# Fitting a helical minibinder to a charged face of RecX

This site on the regulatory protein RecX from Chlorobiaceae mixes two kinds of chemistry. Leucines, isoleucines and glycines form a mostly helical, nonpolar surface, with arginines and lysines around it. A binder has to cover the greasy part while accommodating the charges beside it. All structures and binding effects described here are predicted by computation; none has been measured at the bench.

Target sequence: MSDSDTRKALNRAIGYLGIREHSRQEIRGKLKRNGFSDETIEKVLERLDTLNLLDDLSFARNFIRSRTRVKPSGLYKLRYELRQKGVPDDIAEEALREYDSAAQCLNAALKKMPFLKGDQEHRRKKLHTHLVNRGFDSQTIRQTLDELLTN

Starting binder, 90 residues: SDDEEREARKRALAAIVRRQLGKYRRAIRRILGSGVVPAVEEAAIDLISRLFEARKETRGKPVTAEEERRIAGILKEEFKRLMRLRKLVQ

Computed backbone of the complex, before any changes:
């Protein structure tokens, strides 16, 4: 690190990273918001990469774990949210490779079912809409509903 | 309202974080520069607010002494991590 601006920007990034993992895009955005030039920011990101202090795959895996710990979520929702955090699509897909969407869909359905009223046809419709809103795909939803609701 | 209680708890958590970071503020400023203190504070408040956000069981209740001790422990570990990262980039 050869200049004062780059040293200041690097130290600021260390402040962020000391608290939690960040994606590259999060670090870039925070440094830009604080007035650092694009040239300075890229020098900092390159330095952090060399030191293995940026790991978008690790960030994505931690994001998925944290996001789904409380509320089951489907692949469409997780992909969208990872994209909003700046995770490249290929890295997001790798992080999701071991994600059990079927188990998550079943968990989401079981949590919602006690609050549904009406006949079985009515409950199936409401549950389907709920699972779509949680980001599950049509095939996974169909399999889950067929397993839980006998018609 | 639930929204007012959520915001009040968020402000209380932020105040606790700012107070507890006081132990480390001078060291952070001296070693990493004055610009790093706001960065650490912002990130820590965001993290702690999410981890300790009000739930049904805590609605309307003040932040407990146990929660404050947990926050202090988290901030201590984050300060240790910050110092390790600083050594790596030297």

Each variant is built on the baseline, the best design so far, and compared with it. Target residues are labelled "RecX" or "target"; all others, and all mutations, belong to the binder.

## The nonpolar patch and its edges

The first variant combines Glu42Val and Val89Trp. Glu42, in helix 2, forms a salt bridge with RecX Arg33, while Val89, in helix 3, nestles against target Leu10, Ile14 and Leu51. The variant ranks far lower and yields no reliable complex. Valine cannot keep the ion pair and tryptophan may overfill the space, so either could be responsible.

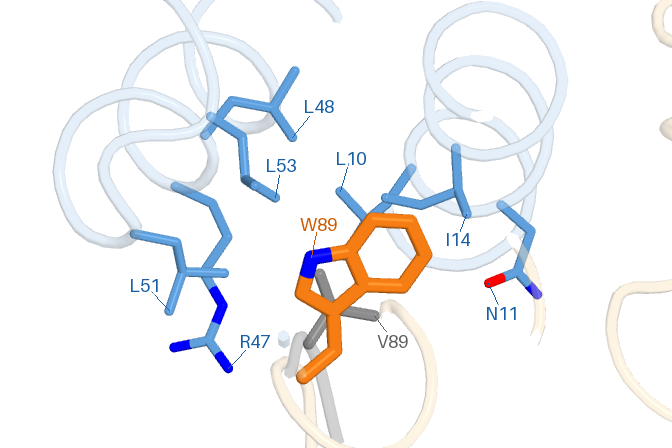
Val89Trp overlaid on the baseline complex near RecX Leu10, Ile14 and Leu51, with the old side chain gray, the new one orange and target residues blue. Dashes in these pictures mark polar contacts in a single prediction; a bond that most other predictions lack is treated as absent in the text.

Val36His, Leu47Trp and Glu78Leu come next. Val36 rests on RecX Asn11, and both Leu47 and Glu78 lean on target Ile19. Predicted affinity decreases sharply, with no dependable placement of the binder. Larger rings at 36 and 47 may crowd surfaces that already meet.

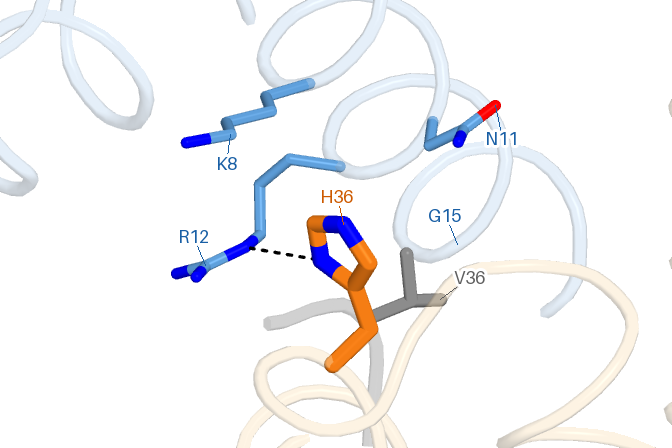
Val36His near RecX Asn11, Arg12 and Gly15.

Leu82Tyr and Arg86Val both alter helix 3, where Leu82 covers RecX Ile14 and Gly18 and Arg86 only grazes target Ile14. The pair ranks far lower, and the binding mode becomes uncertain. Glycine lets a partner approach the target backbone closely, plausibly leaving too little room for tyrosine.

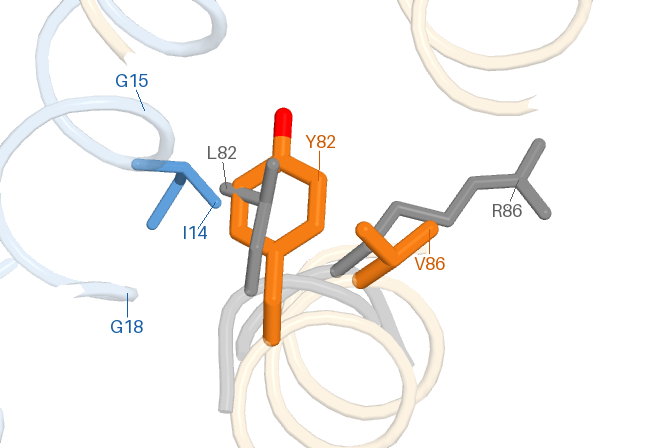
Leu82Tyr and Arg86Val beside RecX Ile14, Gly15 and Gly18.

## The basic rim

Leu51Arg changes a helix 2 residue with no persistent target contact. With it comes Arg81Asn, at an arginine that hydrogen-bonds to the backbone of RecX Leu17 and lies against target Gly18. This variant ranks higher and becomes the baseline. Asn81 bonds to the backbone of RecX Gly18, Ala43 meets target Tyr16, and Asp46 gains a salt bridge to target Arg20. These contacts may outweigh the new proximity of Arg51 to RecX Arg69 and of Arg50 to RecX Lys85, but neither mutation can be credited alone.

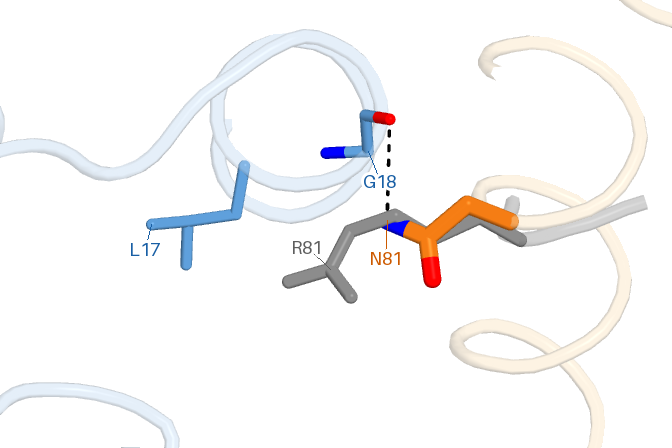
Arg81Asn beside RecX Leu17 and Gly18.

Asp46Gly and Arg50Asn follow in helix 2. Asp46 holds that salt bridge, and Arg50 sits near the like charges of RecX Arg20 and Lys85. Predicted affinity decreases. Gly46 makes no lasting contact and Asn50 just brushes target Ser66. Losing the ion pair and putting flexible glycine in a helix probably cost more than any relief from repulsion.

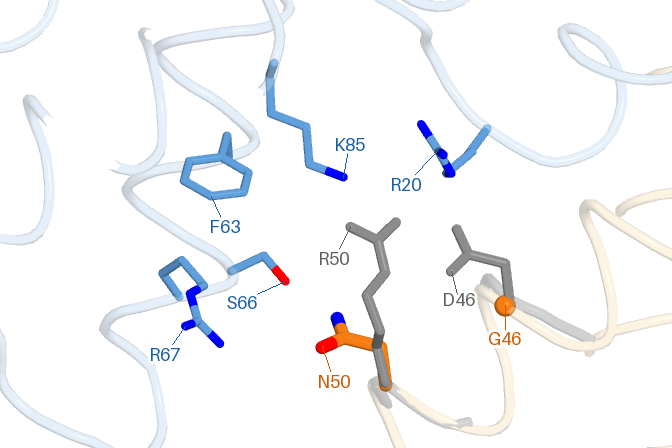
Asp46Gly and Arg50Asn near RecX Arg20, Ser66 and Lys85.

Arg50Val changes the same arginine, accompanied by Arg86His at the fringe of RecX Ile14. Predicted affinity increases, and both mutations enter the baseline. Val50 only skims target Ser66, and His86 remains marginal to target Ile14. The likely benefit is less positive charge facing a basic surface, this time with Asp46 retained.

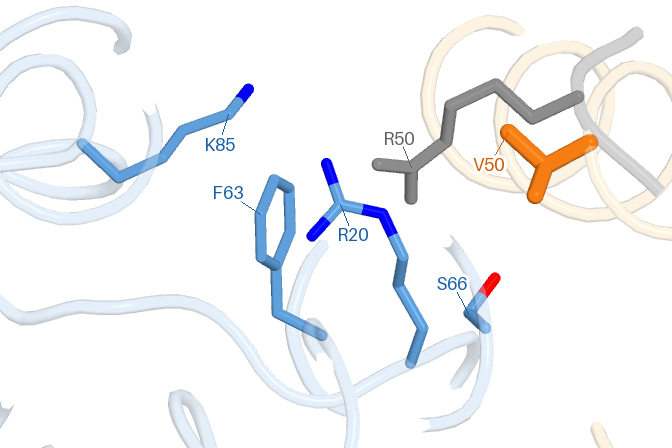
Arg50Val near RecX Arg20, Phe63, Ser66 and Lys85.

## The faces of helices 2 and 3

Ala39Lys is paired with Glu42Val. Ala39 fits against RecX Arg12 and Tyr16, and Glu42 now forms salt bridges with target Lys30 and Arg33. The result ranks far lower, without a credible bound arrangement. Adding a long cation while removing an acid probably suits this basic stretch poorly.

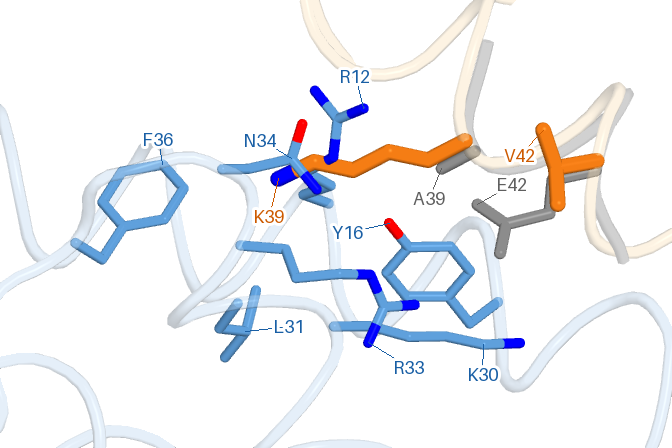
Ala39Lys and Glu42Val overlaid on the baseline complex near RecX Arg12, Tyr16, Lys30 and Arg33.

Ala44Thr and Leu47Arg alter residues facing RecX Ile19, which Ala44 grazes and Leu47 lies against. Predicted affinity decreases. Arg47 still meets the isoleucine and Thr44 makes no regular contact, but the binder shifts. Leu32 and Gly35 lose their backbone hydrogen bonds to target Asn11 and Arg12, although Ile31 picks one up to RecX Asn11. Arginine's carbon chain may be an imperfect substitute for leucine.

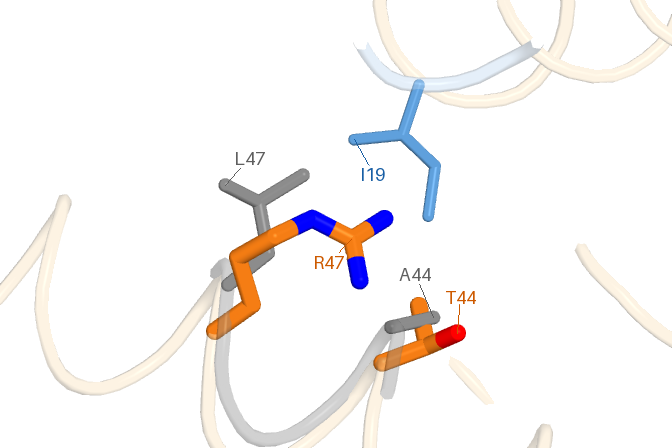
Leu47Arg and Ala44Thr near RecX Ile19, with the old binder superimposed on the variant complex.

In helix 3, Glu78Trp and Leu85Phe replace a residue touching RecX Ile19 and another lying on target Ile14 and Leu17. The variant ranks far lower and finds no convincing fit. Although both rings are hydrophobic, their size and rigidity may keep the helix from seating.

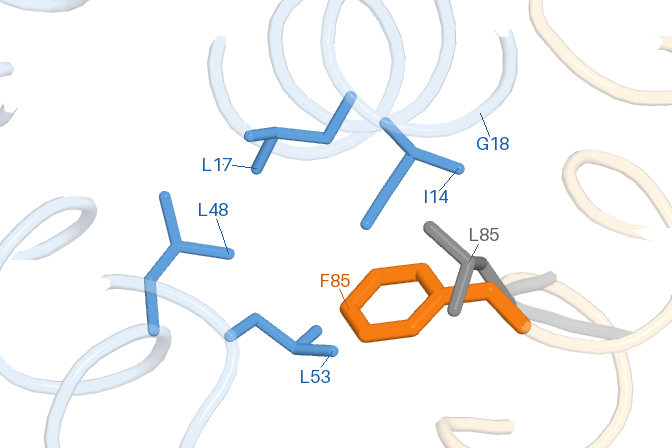
Leu85Phe overlaid on the baseline complex near RecX Ile14, Leu17 and Leu53.

Val36Ala trims the side chain on RecX Asn11, and Glu78Arg reverses the charge beside target Ile19. Predicted affinity is essentially unchanged, so the baseline stays. Arg78 keeps its contact with the isoleucine and adds a hydrogen bond to its backbone. However, Ala36 hardly reaches the target, Leu32 loses its backbone bond, and Leu82 lifts off RecX Ile14 and Gly18. Gains and losses appear to cancel.

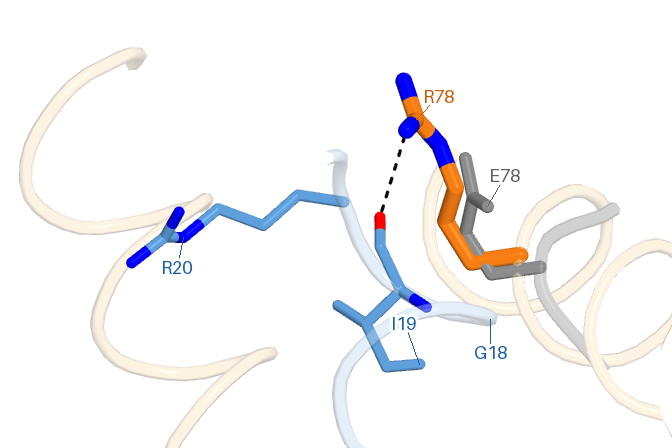
Glu78Arg beside RecX Gly18, Ile19 and Arg20.

Arg51Met removes the charge near RecX Arg69, while Val89Ala shortens the side chain among target Leu10, Ile14 and Leu51. A large decrease in predicted affinity follows, and no trustworthy complex emerges. Alanine may leave the hydrophobic cluster underfilled. Variants both enlarging and shrinking Val89 have now fared poorly, though each carries another mutation.

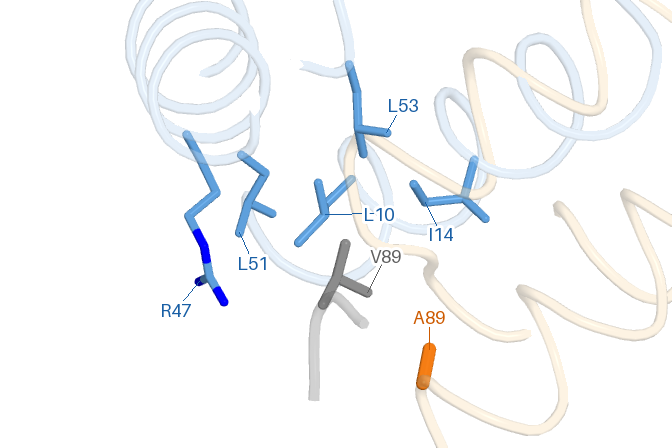
Val89Ala overlaid on the baseline complex near RecX Leu10, Ile14 and Leu51.

Glu42Asp, Asp46Leu and Arg51Lys run along helix 2. Glu42 pairs with RecX Lys30 and Arg33, Asp46 now only brushes target Arg20, and Arg51 neighbors target Arg69. This combination ranks far lower, with the binder's position unresolved. Two of the mutations conserve charge, but aspartate may lack the reach needed at 42, and leucine removes an acid from the rim.

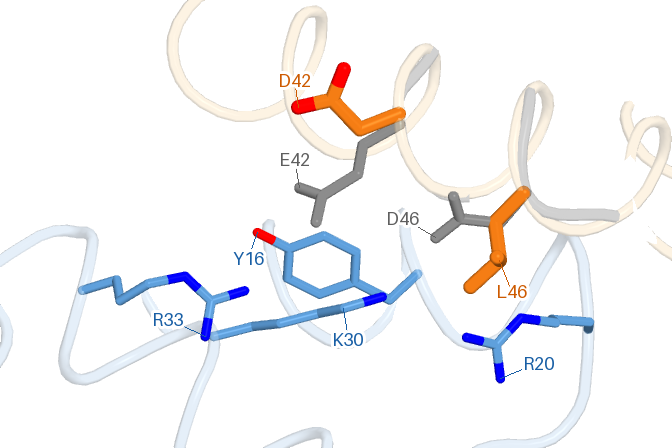
Glu42Asp and Asp46Leu overlaid on the baseline complex near RecX Arg20, Lys30 and Arg33.

Ala44Phe enlarges the residue at the edge of RecX Ile19, and Arg51Asn neutralizes the one near target Arg69. Predicted affinity decreases steeply. Phe44 does reach the isoleucine, but Val40 loses its contact there, and Asn51 has no consistent partner. Leu32 and Arg55 also lose packing against target Asn11 and Val70, respectively. The ring may gain its contact by prying other parts of the interface apart.

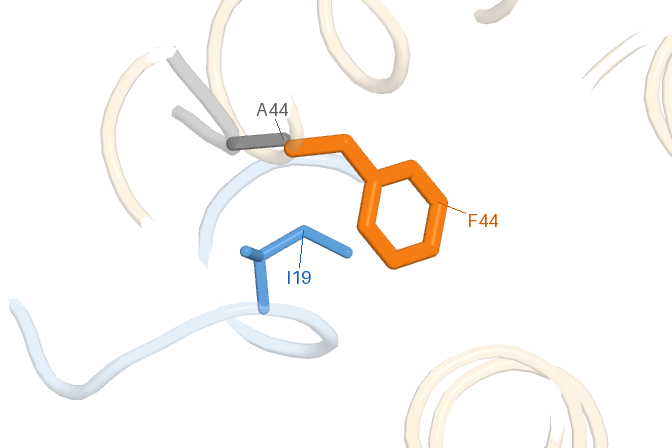
Ala44Phe beside RecX Ile19.

Glu78Arg returns, now with Asn81Arg. Glu78 touches RecX Ile19, and Asn81 bonds to the backbone of target Gly18. The variant ranks about level with the baseline and is not kept. Both arginines hydrogen-bond to the backbone of target Ile19, and Arg81 also retains the bond to the glycine. Extra positive charge may offset the added bonds. The result also cautions against crediting Asn81 alone for the earlier gain.

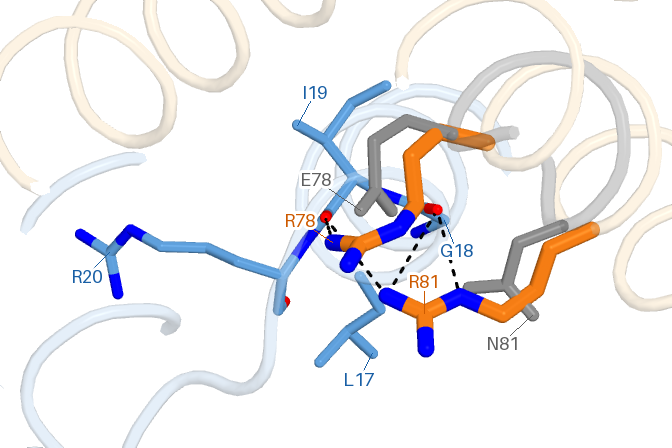
Asn81Arg and Glu78Arg near RecX Leu17, Gly18, Ile19 and Arg20.

## Helix 2 and its neighbors

Ala39Ile and Glu42Ile change the alanine against RecX Arg12 and Tyr16 and the glutamate paired with target Lys30 and Arg33. Together they rank far lower. Ile39 keeps its neighbors and adds target Gly15, but Ile42 engages nothing consistently. Val40 parts from RecX Ile19, and Ala43 from RecX Tyr16. Lost salt bridges and a helix propped up by extra bulk are both plausible causes.

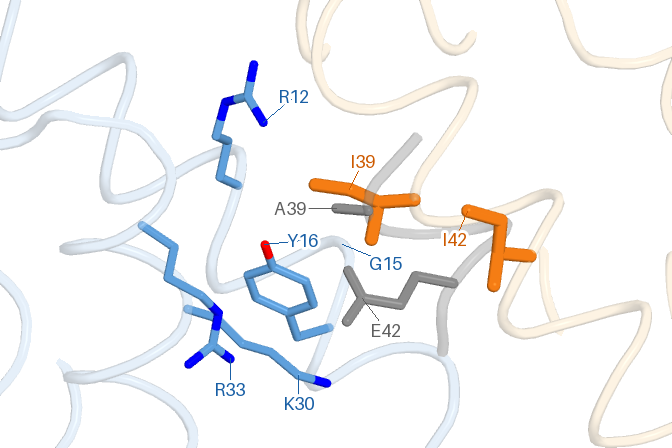
Ala39Ile and Glu42Ile near RecX Arg12, Tyr16, Lys30 and Arg33.

Val40Tyr, Val50Asp and Leu85His arrive together. Val40 sits on RecX Gly15 and Ile19, Val50 skims target Ser66, and Leu85 covers target Ile14 and Leu17. Predicted affinity decreases greatly, and no well-defined complex forms. Tyrosine may not fit over the glycine, and histidine brings polarity to a greasy surface. Any effect of Asp50 is obscured.

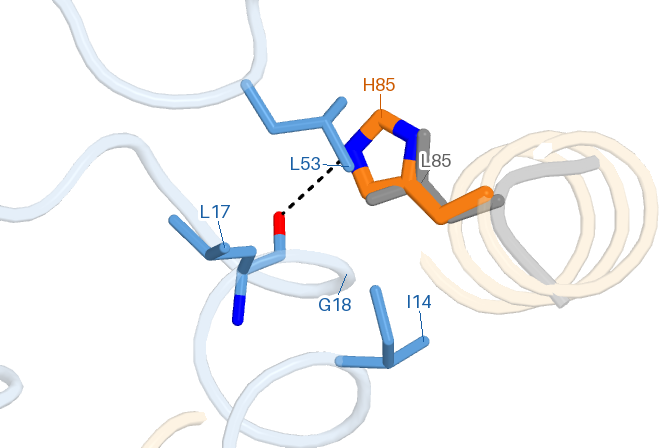
Leu85His overlaid on the baseline complex near RecX Ile14, Leu17 and Leu53.

Asp46Glu lengthens the acid that grazes RecX Arg20. It is joined by Ala54Arg and Arg55Pro in the following loop, where Ala54 has no stable contact and Arg55 rests on target Val70. The variant ranks higher, and all three mutations are carried forward. Glu46 lies along RecX Arg20 and forms salt bridges with it and target Lys30, while Glu42 gives up its bridge to target Arg33.

Neither new loop residue contacts the target steadily, yet Asp2, in helix 1, gains salt bridges to RecX Lys71, Lys77 and Arg134. Glutamate's longer reach probably helps, and the altered loop may reposition helix 1, but these contributions cannot be separated.

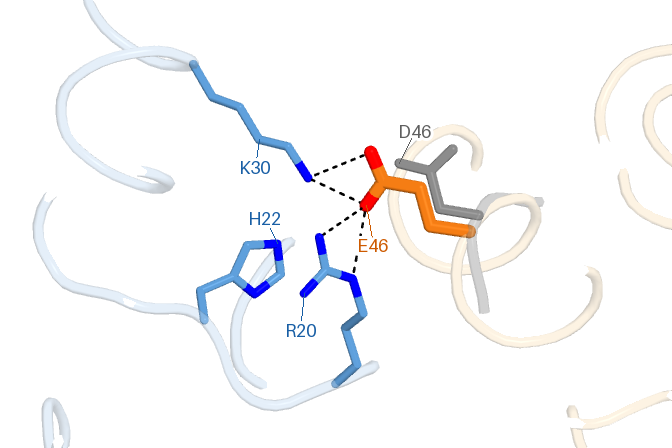
Asp46Glu near RecX Arg20, His22 and Lys30.

## What the RecX surface asks of a binder

The best design overall carries Asp46Glu, Arg50Val, Leu51Arg, Ala54Arg, Arg55Pro, Arg81Asn and Arg86His. It ranks far higher than the starting binder, and its interface is predicted with confidence.

Final sequence: SDDEEREARKRALAAIVRRQLGKYRRAIRRILGSGVVPAVEEAAIELISVRFERPKETRGKPVTAEEERRIAGILKEEFKNLMRLHKLVQ

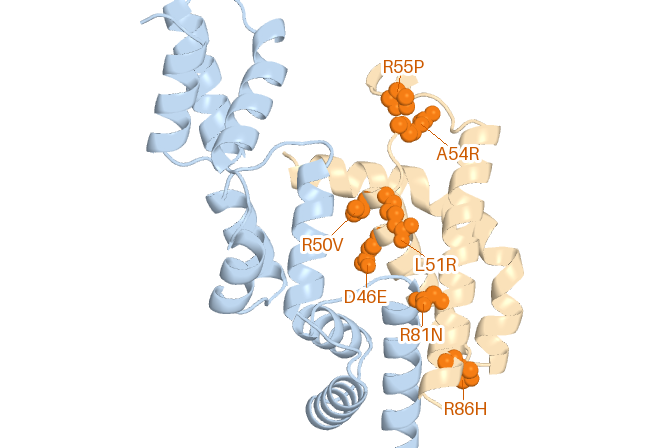
The whole final complex, with RecX pale blue, the binder pale orange and side chains that differ from the start as orange spheres.

The predictions favor a closely fitted aliphatic center. Val40 and Leu47 cover RecX Ile19, while Leu82, Leu85 and Val89 cover target Ile14 and its neighbors. Small alanines at 39 and 43 let helix 2 approach target Tyr16, and the backbones of Leu32 and Gly35 bond to RecX Asn11 and Arg12. Positions 78 and 81 tolerate more than one polar side chain, including arginines that reach the target backbone.

Around that center, the predictions favor acids long enough to meet the basic rim. Glu46 pairs with RecX Arg20 and Lys30, and Asp2 and Glu5 engage the basic cluster around target Lys71. Glu42 is worth keeping, since every variant replacing it ranks far lower, although it ends up only touching RecX Lys30. Position 50 appears to suit a neutral residue, while the contacts do not explain why Arg51 persists.

Because mutations come in groups, these preferences are inferences. The predictions argue against putting aromatic bulk in the fitted center, enlarging Ala39, shrinking Val89 or stripping acids from helix 2.